Biochemist: A lone tryptophan sits in a helix at this site on Treponema holo-[acyl-carrier-protein] synthase, and the binder is a nanobody, numbered sequentially.

Target: MILGTGIDLAEVSRFKKWITDGELLKRYFNDKERKENDCLNLTDRQISSLCQHYAVRFAAKEAFSKALGTGVVGFELKDVYVLNESSGKPYLVLENKAKEIFDSKCPGGKIHISLSHEKEFAIASVIIEI

Starting nanobody: QVQLQESGGGLVQAGGSLRLSCAASERIFSDYSLGWFRQAPGREREFLAQITRIGGSTYYAESVKDRTTISRDNAKNTVYLEMNNLNADDTGIYFCAATPASFFIAPGNYPYWGQGTQVTVSS

The predicted pose of the binder on its target:
């Protein structure tokens, strides 16, 4: 049974400043999903790849919030994060307040995600199944 | 650099109303959702309301939604908080904050904060 669905679209270029500053990346992304980018000399291609990486993961966090359907969300976005199976298949992990809210609202629930990106946009889809 | 500046605080009579303003830089106003929090002495910051950057959707904490309005004036890059029927529990420092995320109540999702404006409700 599907409890909720969410979809979110994120502009890839939005994350360019986040890569150079770094503080917003640490705030919104769990260390387990962040890529090492301490290199001062990133190429344009490396910057584009990092922007796509973070854009689609930010979209996933937002899509999860929509699928949960609470209206006003009381967890931190870094506590909802994307990891990959050895096959490369992405999945969502919840920690702290995000996990508490999910377990309360969706006991025994399962989370399915799909991620895609293009040059300008990244999209994430989330389905919560009970 | 100061990116958010609250104004309009002060002393208000119980039963009265407040109207706070938050002037935002053009970048913050266009790229971020804007919200209001308050902090009573000895308590943690409490979410009050948020208005999103796109579409201007509004969201309110359940405890205040019946007497609170958040609005935006795009010409002035300003967000307003109006609250009616004030009581002593409404005393505190009111903060404007900005986040790139959709509507969230956890303060940790807000990277930018104003300095706050004091509101004191007297009997």
């Amino acid at each position: 049974m599907i409890l909720g669905t969410g979809i979110d679209l994120a502009e890839v270029s939005r994350f360019k400043k986040w890569i150079t500053d770094g503080e917003l990346l640490k705030r919104y992304f769990n260390d387990k999903e962040r890529k090492e980018n301490d290199c001062l000399n990133l190429t344009d291609r490396q910057i584009s790849s990092l922007c796509q990486h973070y854009a689609v993961r930010f979209a996933a966090k937002e899509a999860f919030s929509k699928a949960l359907g609470t209206g006003v969300v009381g967890f931190e976005l870094k506590d909802v994060y994307v990891l990959n199976e050895s096959s490369g298949k992405p999945y969502l992990v919840l920690e702290n307040k995000a996990k508490e809210i999910f377990d309360s609202k969706c006991p025994g629930g399962k989370i399915h995600i799909s991620l895609s990106h293009e040059k300008e946009f990244a999209i994430a889809s989330v389905i919560i199944e009970i | 650099q100061v990116q958010l500046q609250e104004s309009g605080g002060g002393l208000v009579q119980a039963g009265g109303s407040l109207r706070l303003s938050c002037a935002a830089s053009e970048r913050i106003f266009s790229d971020y959702s804007l919200g209001w929090f308050r902090q009573a002495p000895g308590r943690e910051r409490e979410f009050l309301a948020q208005i999103t950057r796109i579409g201007g959707s509004t969201y309110y904490a359940e405890s205040v939604k019946d007497r609170t309005t958040i609005s935006r004036d795009n010409a002035k890059n300003t967000v307003y908080l109006e609250m009616n029927n004030l009581n002593a529990d409404d005393t505190g420092i009111y903060f404007c904050a900005a986040t790139p995320a959709s509507f969230f109540i956890a303060p940790g999702n807000y990277p930018y904060w104003g300095q706050g404006t004091q509101v004191t409700v007297s009997s």

Structural biologist: That is target W18, touched by P100 of the nanobody's CDR3, which also runs along the target's 71–77 loop region. All structures and binding effects here are computed, with nothing measured.

Biochemist: What does N to F at position 109 do?

Structural biologist: Predicted affinity is far lower. This CDR3 asparagine hydrogen-bonds to the backbone of target F75 and L77, which a phenyl ring cannot do. That loss probably matters, though the candidate has no reliable pose to inspect.

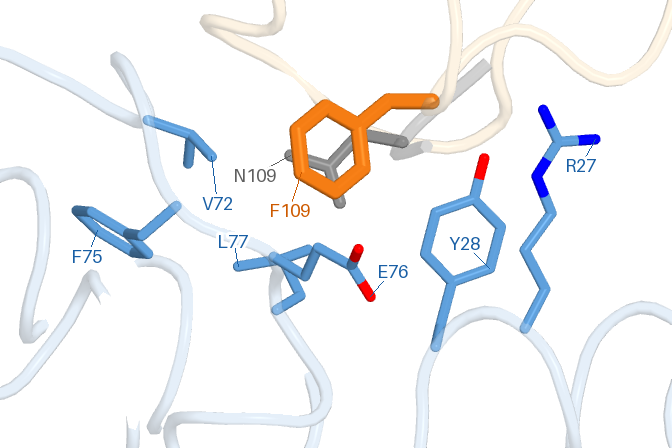
N to F at position 109 near target Y28, F75 and L77, with the old side chain gray, the new orange and target residues blue. These views use one predicted model apiece and draw its polar contacts as dashes; the text goes by what most predictions agree on, which may be fewer bonds.

Biochemist: And next door, Y to V at position 110?

Structural biologist: It is predicted to be neutral. Either residue bonds to target R27 through its backbone, which needs no ring. Binder F104 loses several contacts at no apparent cost.

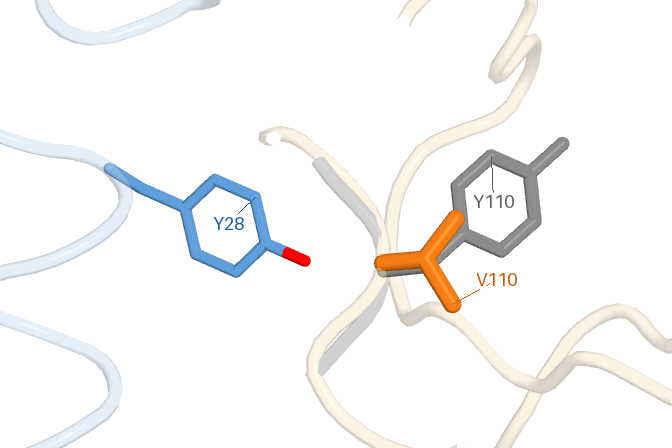
Y to V at position 110, with target Y28.

Biochemist: What about F to V at position 104?

Structural biologist: Predicted affinity is higher, and this candidate becomes the incumbent. The CDR3 phenylalanine lies against target E62, S65, V73, F75 and L77, whereas valine meets only V72. Lost contacts don't explain a gain, but the ring may crowd the loop.

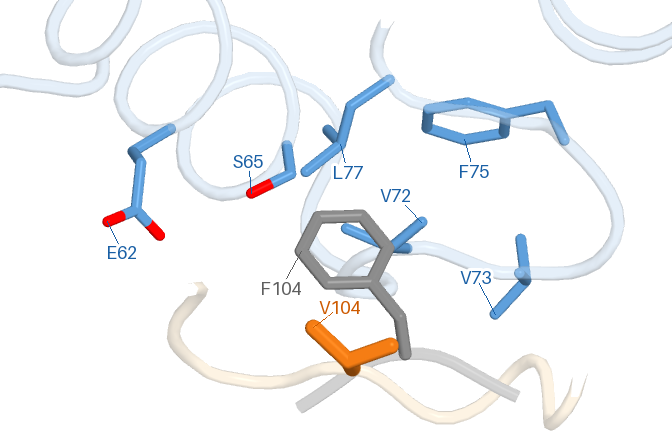
F to V at position 104, with target E62, S65, V72, V73, F75 and L77.

Biochemist: How does A to P at position 101 fare?

Structural biologist: It is predicted to weaken binding greatly. Alanine rests against target F58, and proline adds Y28 and L77. Despite that extra reach, its rigid ring and missing amide hydrogen may suit this part of CDR3 poorly.

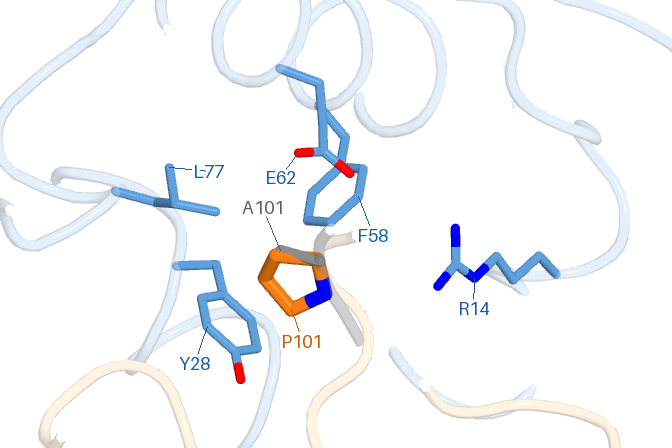
A to P at position 101, with target Y28, F58 and L77.

Biochemist: And P to E at position 100?

Structural biologist: The change is predicted to be deleterious. Glutamate keeps proline's backbone bond to target R14 and its contacts with W18 and Y28, while adding L24 and hydrogen bonds to Y28. Putting a charge among these greasy side chains, or loosening the loop, may outweigh those additions.

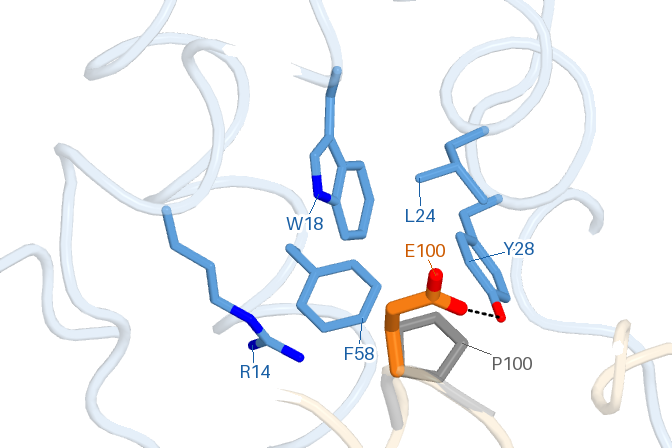
P to E at position 100, with target R14, W18, L24 and Y28.

Biochemist: What comes of F to Y at position 103?

Structural biologist: Predicted affinity is about the same. This CDR3 residue keeps its backbone pairing with target V72 but loses contact with T70 and G71. The hydroxyl appears to gain nothing.

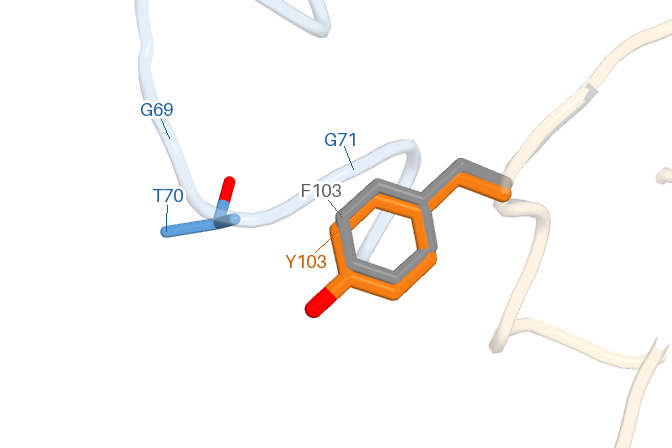
F to Y at position 103, with target T70 and G71.

Biochemist: And Y to F at position 110?

Structural biologist: That is predicted to be neutral. The backbone bond to target R27 goes, and phenylalanine only grazes R27 and Y28. Neither that bond nor the hydroxyl seems essential to this incumbent.

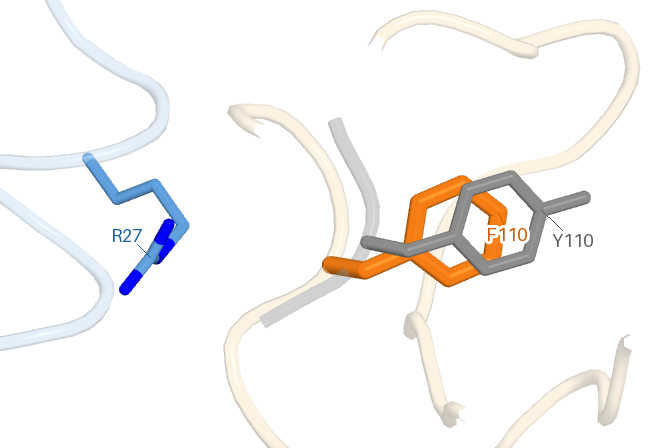
Y to F at position 110, with target R27.

Biochemist: What does F to M at position 103 do?

Structural biologist: It is predicted to strengthen binding greatly, giving a new incumbent that carries V104 and M103. Phenylalanine touches target T70 and G71; methionine keeps G71 and reaches the helix at S65 and K66. Its backbone pairing shifts from target V72 to V73, and binder S102 gains a hydrogen bond to target E62. A slender, flexible chain seems to fit where either aromatic ring cannot.

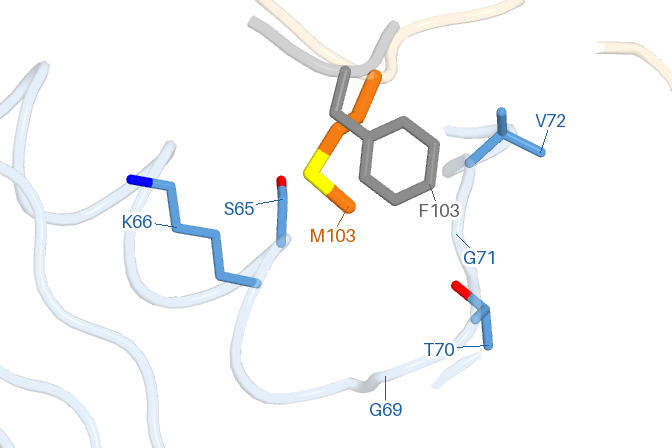
F to M at position 103, with target S65, K66, T70, G71 and V72.

Biochemist: How about A to I at position 106?

Structural biologist: Predicted affinity is much lower. This CDR3 alanine skims target residues 73–76. Isoleucine presses against G74, F75 and E76, while binder I105 loses its packing against target V73. The added bulk may displace its neighbor.

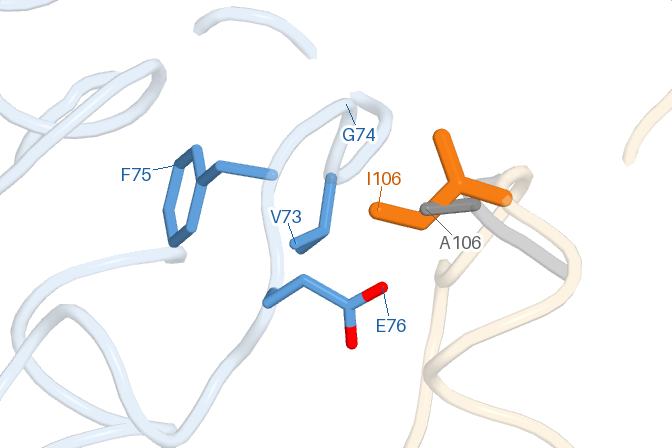
A to I at position 106, with target V73, G74, F75 and E76.

Biochemist: In CDR1, what about Y to L at position 32?

Structural biologist: Predicted binding is essentially unchanged. Tyrosine only brushes target L24, and leucine has no lasting contact, so the position looks peripheral. Binder S102 loses its added bond to target E62, suggesting that bond is dispensable.

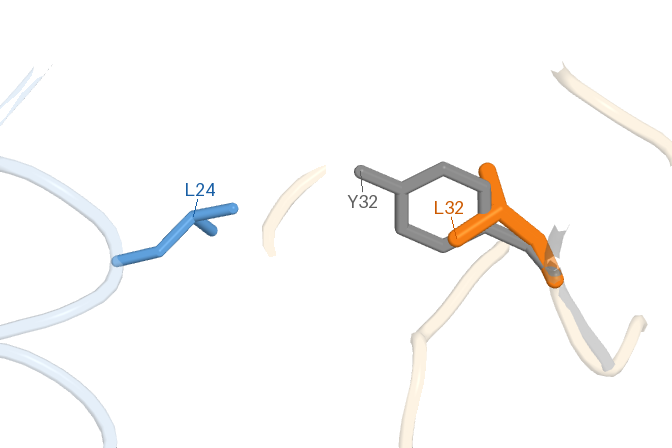
Y to L at position 32, with target L24.

Biochemist: What does Y to V at position 110 do in this incumbent?

Structural biologist: Here it is predicted to be strongly deleterious. Tyrosine scarcely meets the target, and valine makes a backbone bond to target R27. But binder M103 and I105 both lose their backbone pairing with target V73, and binder Y59 leaves target V72. The ring may support the loop arrangement that comes with M103, which would explain the earlier tolerance.

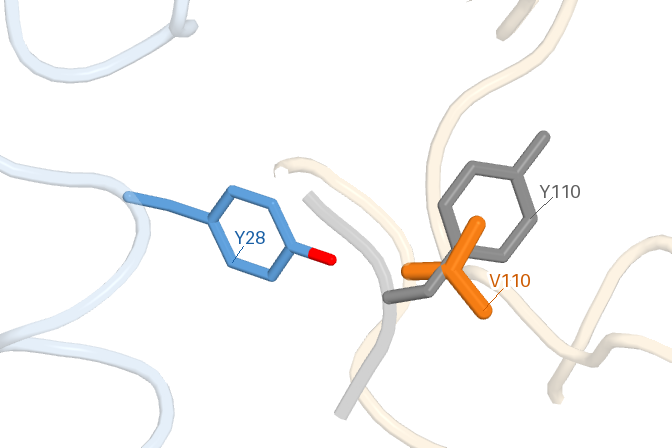
Y to V at position 110, with target Y28.

Biochemist: In CDR2, how does Y to L at position 59 fare?

Structural biologist: Predicted affinity falls sharply. Leucine keeps tyrosine's contact with target V72 and adds G71, but binder M103 loses target K66 and G71, and S102 loses its added bond. Tyrosine may help hold the methionine in place.

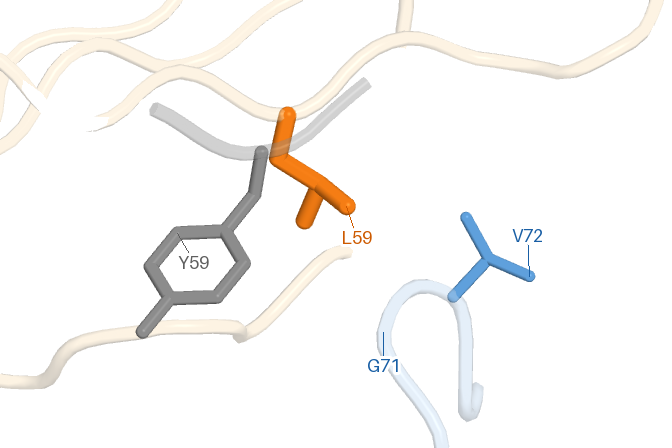
Y to L at position 59, with target G71 and V72.

Biochemist: And I to R at position 105?

Structural biologist: The change is predicted to weaken binding substantially. This CDR3 isoleucine covers target V72, V73 and G74 and pairs with the V73 backbone. Arginine still touches V73, but pairs with V72 and bonds to the T70 backbone, while binder M103 loses target K66. A long, charged chain seems to pull the loop out of register on this nonpolar stretch.

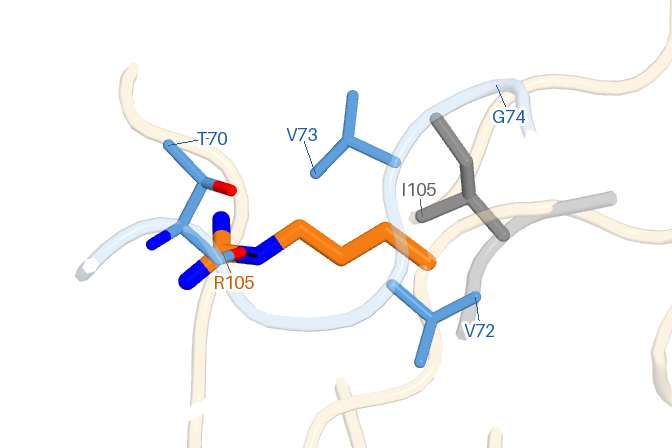
I to R at position 105, with target T70, V72, V73 and G74.

Biochemist: What about V to F at position 104?

Structural biologist: Predicted affinity is far lower. Valine now touches only target L77; the restored ring adds S65, V73 and F75, but binder T99 loses its hydrogen bond to target Y28. Both comparisons favor valine, consistent with crowding by the ring.

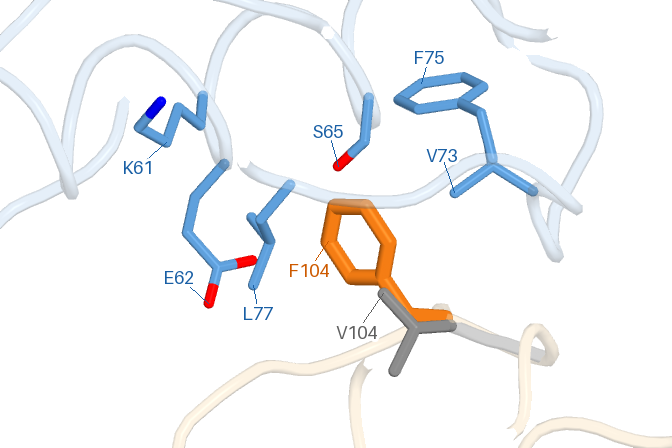
V to F at position 104, with target S65, V73, F75 and L77.

Biochemist: And D to K at position 31?

Structural biologist: It is predicted to be neutral. Both residues bond to target R14 through the CDR1 backbone, which probably explains why reversing the charge matters so little.

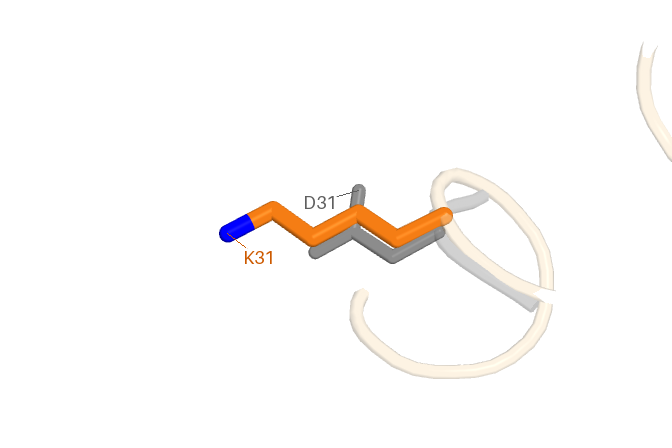
D to K at position 31, with no target residue close enough to draw.

Biochemist: What does Y to M at position 110 do?

Structural biologist: It is predicted to be highly deleterious. Both residues merely graze target R27 and Y28, so contacts don't explain it. As with valine in this incumbent, the missing ring may leave CDR3 less well supported.

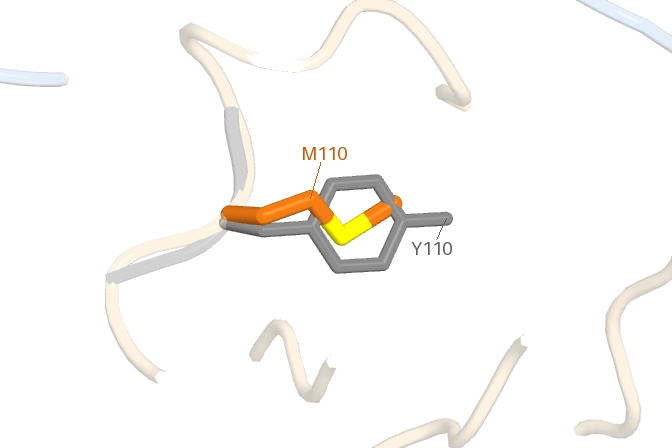
Y to M at position 110, with no target residue close enough to draw.

Biochemist: Which design comes out best overall?

Structural biologist: The incumbent, carrying F to V at position 104 and F to M at position 103. Its predicted affinity is far higher than the starting nanobody's, and its modelled interface is confident.

Final nanobody: QVQLQESGGGLVQAGGSLRLSCAASERIFSDYSLGWFRQAPGREREFLAQITRIGGSTYYAESVKDRTTISRDNAKNTVYLEMNNLNADDTGIYFCAATPASMVIAPGNYPYWGQGTQVTVSS

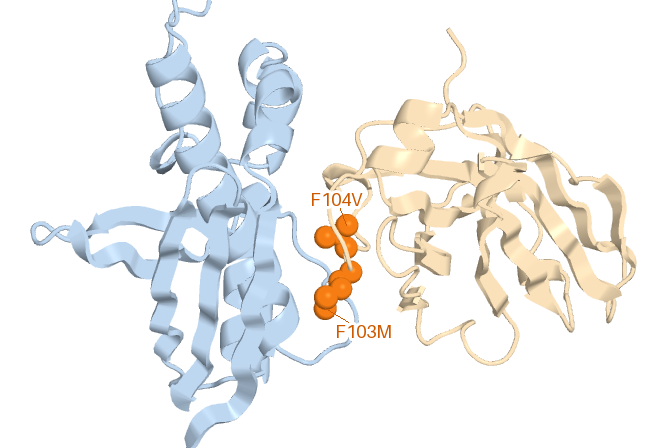
The final complex, with the target pale blue, the binder pale orange and the side chains changed from the start as orange spheres.

Biochemist: So what does this target want from a binder?

Structural biologist: The predictions favor a closely fitted CDR3. Flexible M103 reaches target S65 and K66, compact V104 meets target L77, and nonpolar I105 covers target residues 72–74, with both M103 and I105 pairing with the V73 backbone. They favor proline at 100 against target W18 and Y28, asparagine at 109 for bonding to the target backbone, and small alanines at 101 and 106. Tyrosines at 59 and 110 appear to support this arrangement, while 31 and 32 tolerate the changes tried.

The predictions argue against aromatic rings at 103, 104 and 109, charges at 100 and 105, proline at 101, bulk at 106, and losing the ring at 59 or 110 alongside M103. Extra contacts alone are a poor guide here, since several candidates gain them and still fall in predicted affinity.